Q: The target is a bacterial antitoxin of the prevent-host-death family, from a type II toxin-antitoxin system.

Its sequence: MDQLEHAARRGQRVALSRRGSEFVVVALRVTAQDRHDVLIGRLPMTGEELTFRLDQIDSFQVVG

The starting nanobody: QVQLVESGGGVVQPGRSLRLSCAASGFTGVILSMGWYRQAPGKQRELVARIKRYSGATNYADSVKGRFTISRDNSKNTMYLQMNSLKPEDTAVYYCAARALYSGSRPFEHWGQGTQVTVSS

Predicted starting complex, target first:
């Protein structure tokens, strides 16, 4: 079980960097979208769902 | 601890088939993809085939397209390379590789110890 799948199952927040831009999201799921592996996360402040290609993530930290 | 364990290598005649297996264990990070690389004596290590963890999207070297098939069993963290119509040019040490993303660090490539494939008459 990888750390992002685990965070998604527990509804944990993840701080991540995507190509130099930083985000903090509630992890929802790790899944396939077309030919890409993605993390689906939700912005806590707005509820907006964002899609992050795993191959574009520079780093991440599970923050709770 | 992280381990990648290859199996299935050997000596075979041209035109025959082999199936390589790679069992992954000990990963706490996010496995982004797994793949097979090969290195013949005096040559640089080259990509043979790679497969993404969730989508199953694949990428093959031109020299093996149509002959080799990469696949994986998500339930066992095991990856396979079916090698058909083997040629002497396929002789090499084959390495299992996994690209993983860990909390607090950049992506890292893990490598197995390699398994020898020899295609000769």
């Amino acid at each position: 079980m990888d750390q992002l799948e685990h965070a998604a199952r527990r509804g944990q927040r993840v701080a991540l960097s995507r190509r130099g831009s930083e985000f903090v999201v509630v992890a929802l799921r790790v899944t396939a979208q077309d030919r890409h592996d993605v993390l689906i996360g939700r912005l806590p402040m707005t509820g907006e769902e964002l899609t992050f290609r795993l191959d574009q993530i520079d780093s991440f930290q599970v923050v709770g | 601890q992280v381990q990648l364990v290859e199996s299935g290598g050997g000596v075979v005649q041209p035109g025959r088939s082999l199936r390589l297996s790679c069992a992954a264990s000990g990963f706490t990070g996010v496995i982004l993809s797994m793949g097979w690389y090969r290195q013949a004596p005096g040559k640089q290590r080259e990509l043979v085939a790679r497969i993404k963890r969730y989508s199953g999207a694949t990428n093959y070297a031109d020299s093996v397209k149509g002959r080799f098939t990469i696949s994986r069993d998500n339930s066992k963290n095991t990856m396979y390379l079916q090698m058909n119509s083997l040629k002497p040019e396929d002789t090499a040490v084959y390495y299992c590789a996994a690209r993983a993303l860990y909390s607090g660090s950049r992506p890292f490539e893990h490598w197995g110890q390699g398994t020898q494939v020899t295609v000769s008459s």

How do they fit together?

A: The structures here are models, and every effect on binding is a prediction drawn from them. Numbering is sequential, without an antibody scheme. The binder's CDR2 hydrogen-bonds to target Asp2, Glu5, Arg35 and Asp37. CDR1 rests against target Leu4, Leu54 and Phe60, while CDR3 meets the strand around Phe60.

Q: What does the binder edit Arg53Lys do?

A: Computed binding goes up, making this mutant the current lead. Lysine keeps the backbone hydrogen bond to target Asp37 and adds a salt bridge to Asp2, which may explain the gain.

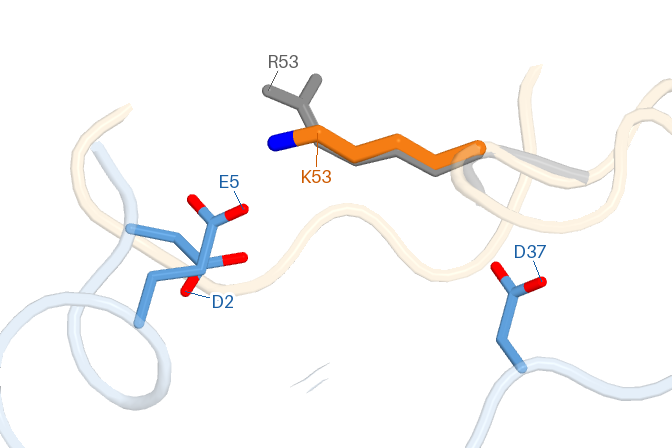
Arg53Lys, with the old side chain gray, the new one orange, and target Asp2, Glu5 and Asp37 blue. Throughout, dashed lines are the polar contacts of just the one model drawn; the text counts only contacts that most of the models share.

Q: And Ser55Ile with Ser103Tyr?

A: Predicted binding is far weaker. In the current lead, Ser55 hydrogen-bonds to target Arg35 and Asp37, and Ser103 lies against target Phe60. Larger side chains may not fit, but the mutant cannot be placed reliably, and neither edit can be blamed alone.

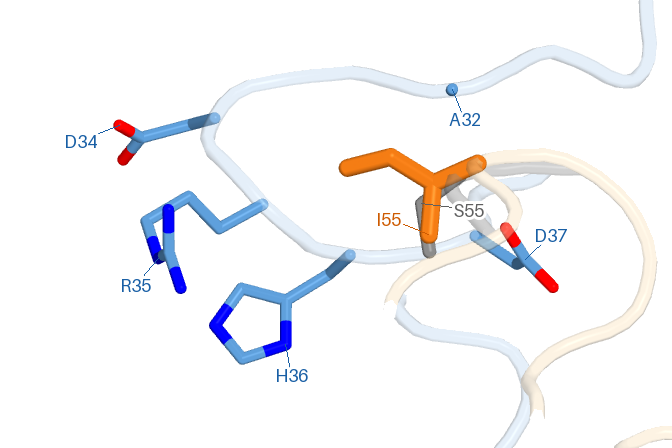
Ser55Ile beside target Arg35, His36 and Asp37.

Q: What about Tyr54Phe?

A: It is predicted to bind worse. Tyrosine hydrogen-bonds to target Asp2 and Glu5, and phenylalanine lacks its hydroxyl. Leaving those acids unpartnered is a plausible cost, though the mutant's position is uncertain.

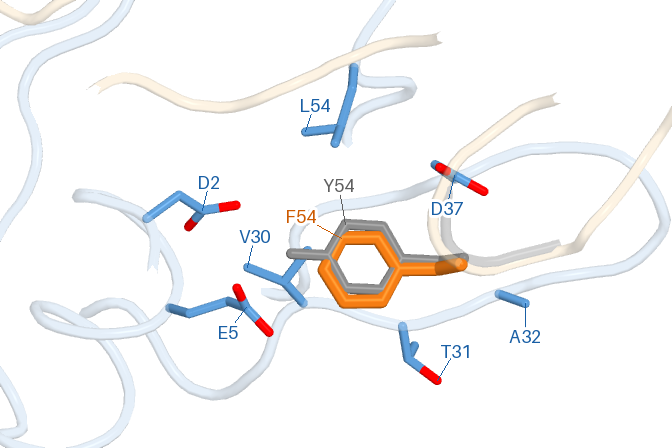
Tyr54Phe among target Asp2, Glu5, Val30 and Asp37.

Q: How does Lys52Phe fare?

A: Computed binding goes down. Lysine's salt bridge to target Asp55 gives way to a ring that only grazes Asp37. Binder Ala57 and Thr58 also let go of target Arg35, and a new contact with target His36 apparently cannot compensate.

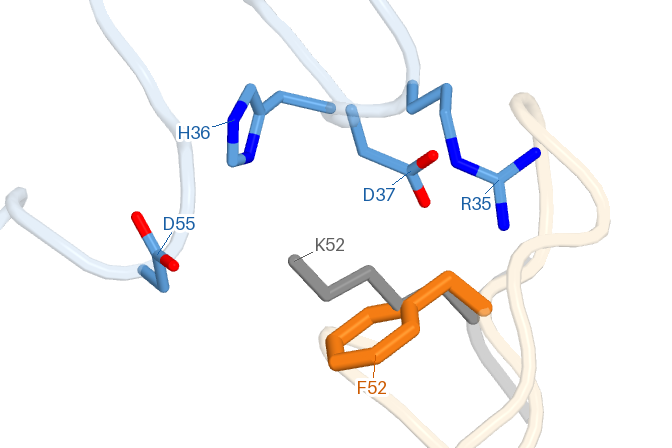
Lys52Phe near target Arg35, Asp37 and Asp55.

Q: And Lys52Met with Lys53Arg?

A: This mutant is less likely to bind, by the model. It replaces the lysines that pair with target Asp55 and Asp2. Losing those pairings could matter, but no dependable arrangement emerges to show it.

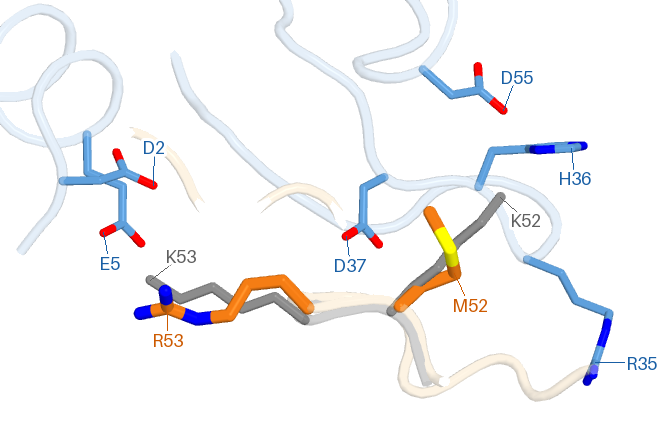
Lys52Met and Lys53Arg with target Asp2, Asp37 and Asp55.

Q: What happens with Ser103His?

A: Predicted binding is weaker. Histidine keeps serine's contacts with target Gln3 and Phe60, leans on Gln61 and hydrogen-bonds to the Val62 backbone. These contacts do not explain the decline.

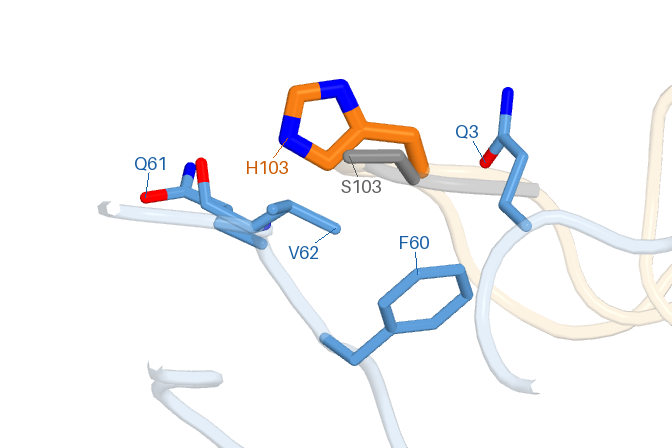
Ser103His beside target Gln3, Phe60, Gln61 and Val62.

Q: What about Gly29Ala with Leu32Glu?

A: The mutant is predicted to bind better, and both edits join the current lead. Binder position 29 stays peripheral. Glu32 preserves leucine's contact with target Leu54 and reaches Asp55, despite their shared negative charge. Elsewhere, contacts form with target Val62 and Asp58, while one with Ile57 and a hydrogen bond to Asp2 disappear. Neither edit can be credited separately.

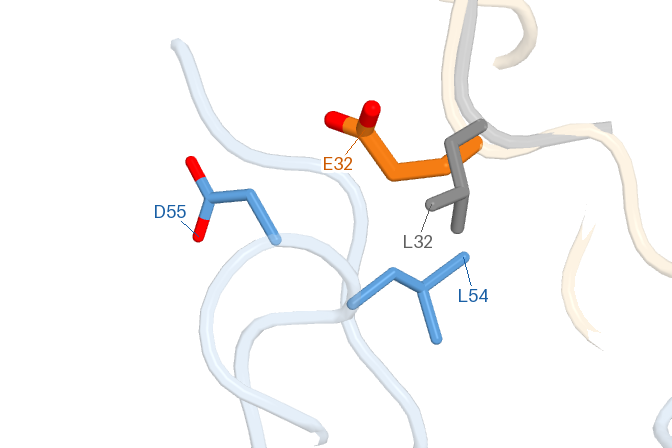
Leu32Glu beside target Leu54 and Asp55.

Q: And Ser55Arg?

A: Computed binding goes down sharply. Serine hydrogen-bonds to target Asp37 and the Arg35 backbone. A long, positive side chain might crowd this spot or repel Arg35, although the model finds no convincing placement.

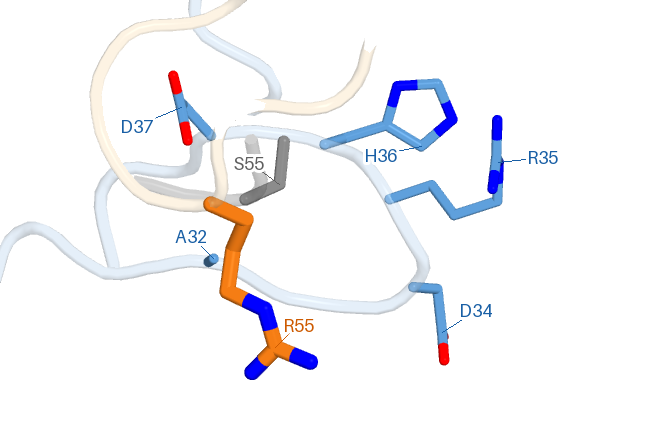
Ser55Arg near target Arg35, His36 and Asp37.

Q: What does Tyr54Arg do?

A: It is predicted to bind more tightly and becomes the current lead. Where tyrosine hydrogen-bonds to target Glu5, arginine forms salt bridges with Asp2 and Glu5, still lying against Val30 and Thr31. Its long chain and positive tip seem well matched to this acidic patch.

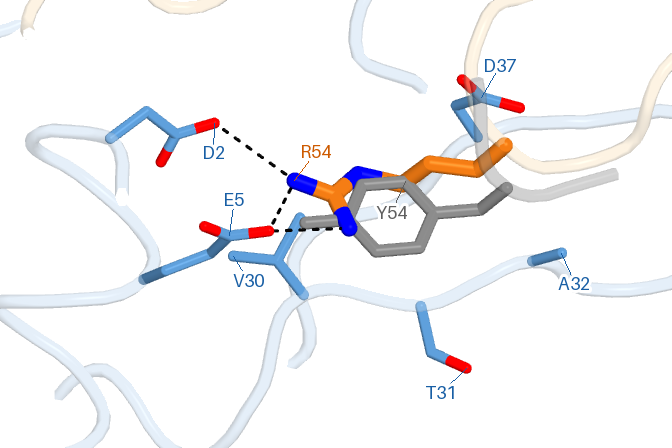
Tyr54Arg among target Asp2, Glu5, Val30 and Thr31.

Q: How about Glu32Ile?

A: Predicted binding is much weaker. Isoleucine still touches target Leu54 and Asp55, without the like-charge pairing. However, binder Lys52 now sits near positive target Arg53, and CDR3 loses hydrogen bonds to target Gln61 and Val62. The cost may lie in these indirect shifts.

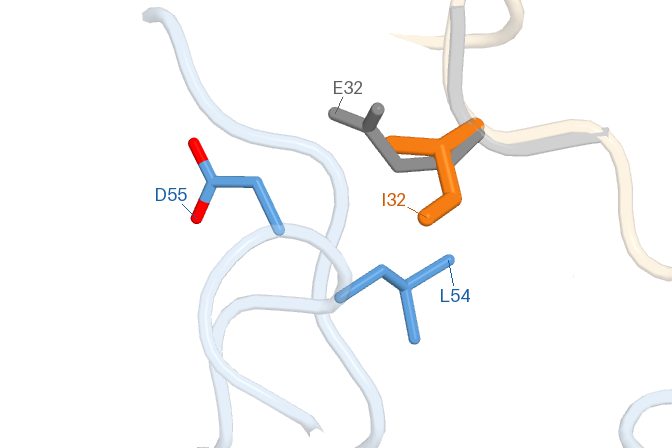
Glu32Ile beside target Leu54 and Asp55.

Q: And Ser103Asp?

A: By the model, this mutant is far less likely to bind. Serine's contacts with target Gln3, Phe60 and Val62 vanish, aspartate finds no lasting partner, and the nanobody sits differently. The site may tolerate a negative charge poorly.

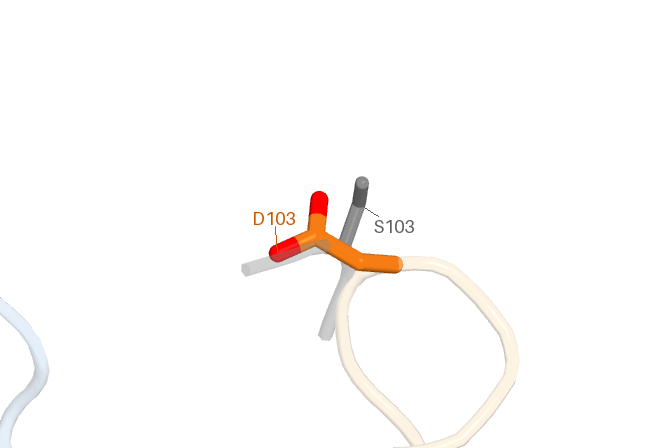
Ser103Asp, with the old binder laid onto the new pose.

Q: What about Arg54Phe with Arg99Leu?

A: The pair is predicted to bind worse. Phenylalanine covers much the same surface but cannot form arginine's salt bridges to target Asp2 and Glu5. Binder position 99 loses its faint contact around target Asp55. The missing bridges are a plausible cause, though either edit could contribute.

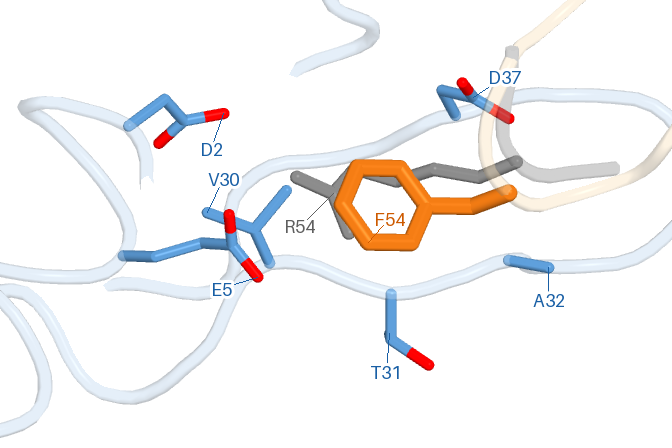
Arg54Phe among target Asp2, Glu5, Val30 and Ala32.

Q: How does Thr28Asn fare?

A: Computed binding is essentially unchanged, so the current lead keeps threonine. A hydrogen bond between the binder backbone and that of target Gln3 gives way to packing against the same residue, perhaps an even trade.

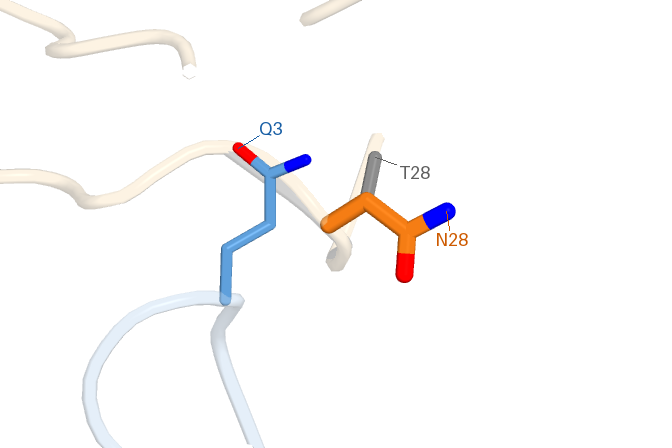
Thr28Asn beside target Gln3.

Q: And Gly104Thr?

A: It is predicted to bind more weakly. Threonine keeps the backbone pairing with target Phe60 but rests on Gln61 instead of hydrogen-bonding to it. Binder hydrogen bonds to target Gln3 and Val62 also disappear, suggesting that glycine's small size or flexibility helps seat the loop.

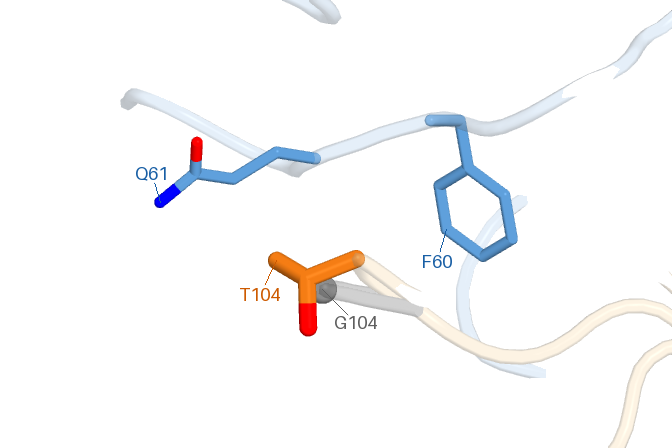
Gly104Thr beside target Phe60 and Gln61.

Q: What does Phe108Lys do?

A: Predicted binding is stronger, and the edit enters the current lead. Neither side chain touches the target consistently, and binder Arg54 loses its packing against target Glu5 while keeping the salt bridge. The contacts leave this gain unexplained.

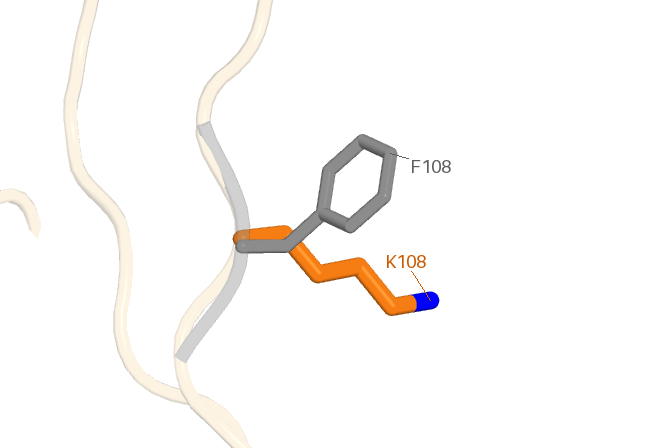
Phe108Lys, with no target residue close enough to draw.

Q: What about Ser103Trp with Ser105Val?

A: The mutant is predicted to bind far worse. Tryptophan lies on target Gln61 and Val62, giving up serine's hydrogen bonds to Gln3 and Val62, while binder position 105 remains marginal. Binder Thr28 and Gly104 lose hydrogen bonds too. Bulk may displace the loop, but the edits' effects cannot be separated.

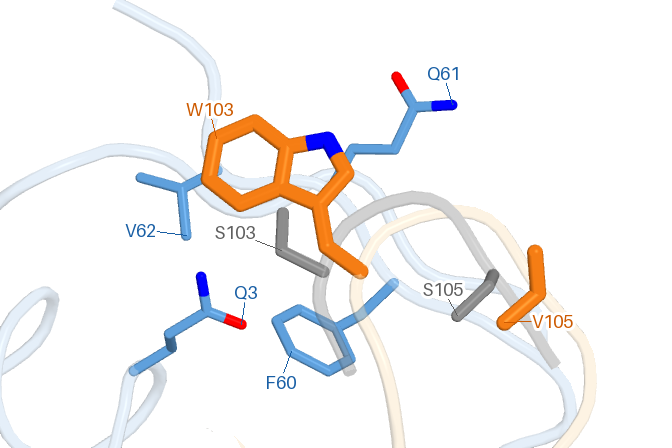
Ser103Trp and Ser105Val near target Gln3, Phe60, Gln61 and Val62.

Q: And Arg54Leu with Tyr102His?

A: Computed binding goes down. Leucine stays against target Val30 and Thr31 but forfeits the salt bridges to Asp2 and Glu5. Binder position 102 only brushes target Gln3 and Phe60 either way. Binder Lys53 picks up Asp2, apparently not enough to offset the combined edits.

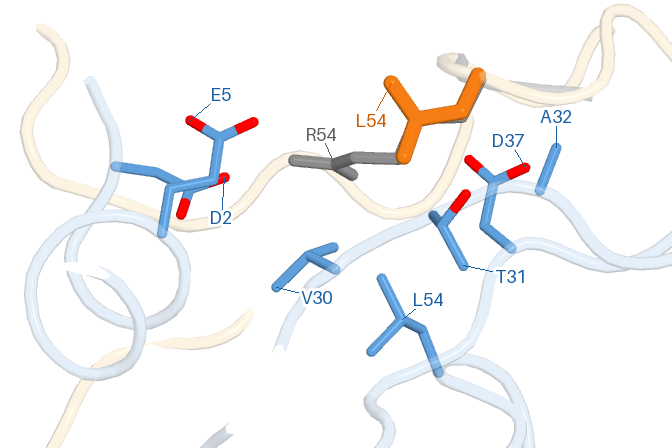
Arg54Leu among target Asp2, Glu5, Val30 and Thr31.

Q: Which design is best overall?

A: The one carrying Gly29Ala, Leu32Glu, Arg53Lys, Tyr54Arg and Phe108Lys. It is predicted to bind far better than the start, with a confidently modeled interface.

Its sequence: QVQLVESGGGVVQPGRSLRLSCAASGFTAVIESMGWYRQAPGKQRELVARIKKRSGATNYADSVKGRFTISRDNSKNTMYLQMNSLKPEDTAVYYCAARALYSGSRPKEHWGQGTQVTVSS

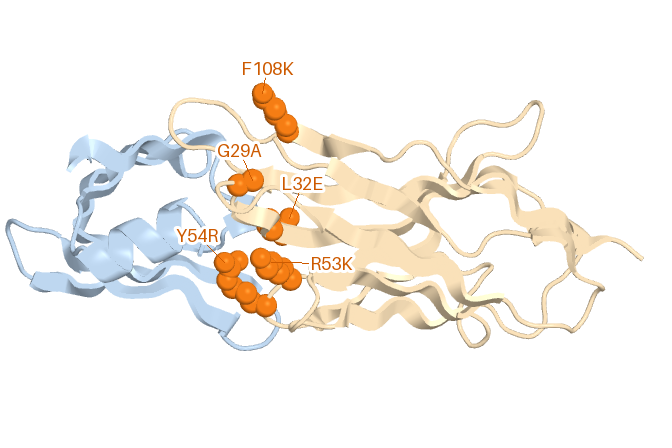
The final complex, with the target pale blue, the binder pale orange, and side chains that differ from the start as orange spheres.

Q: What does this target want from a binder?

A: The predictions favor a positive CDR2 facing the target's acids: Arg54 reaching target Asp2 and Glu5, Lys52 pairing with target Asp55, and Lys53 holding target Asp37 through its backbone. They favor small residues where the chains hydrogen-bond closely, with binder Ser55 at target Arg35 and Asp37, and binder Ser103 and Gly104 along the target strand from Phe60 to Val62. Binder Val30 and Leu101 supply hydrophobic contact around target Phe60, though no mutant tests them.

The models also prefer glutamate to isoleucine at binder position 32 and lysine to phenylalanine at 108, for less evident reasons. They disfavor hydrophobic replacements at 52 and 54, added bulk at 55, 103 and 104, and a negative charge at 103.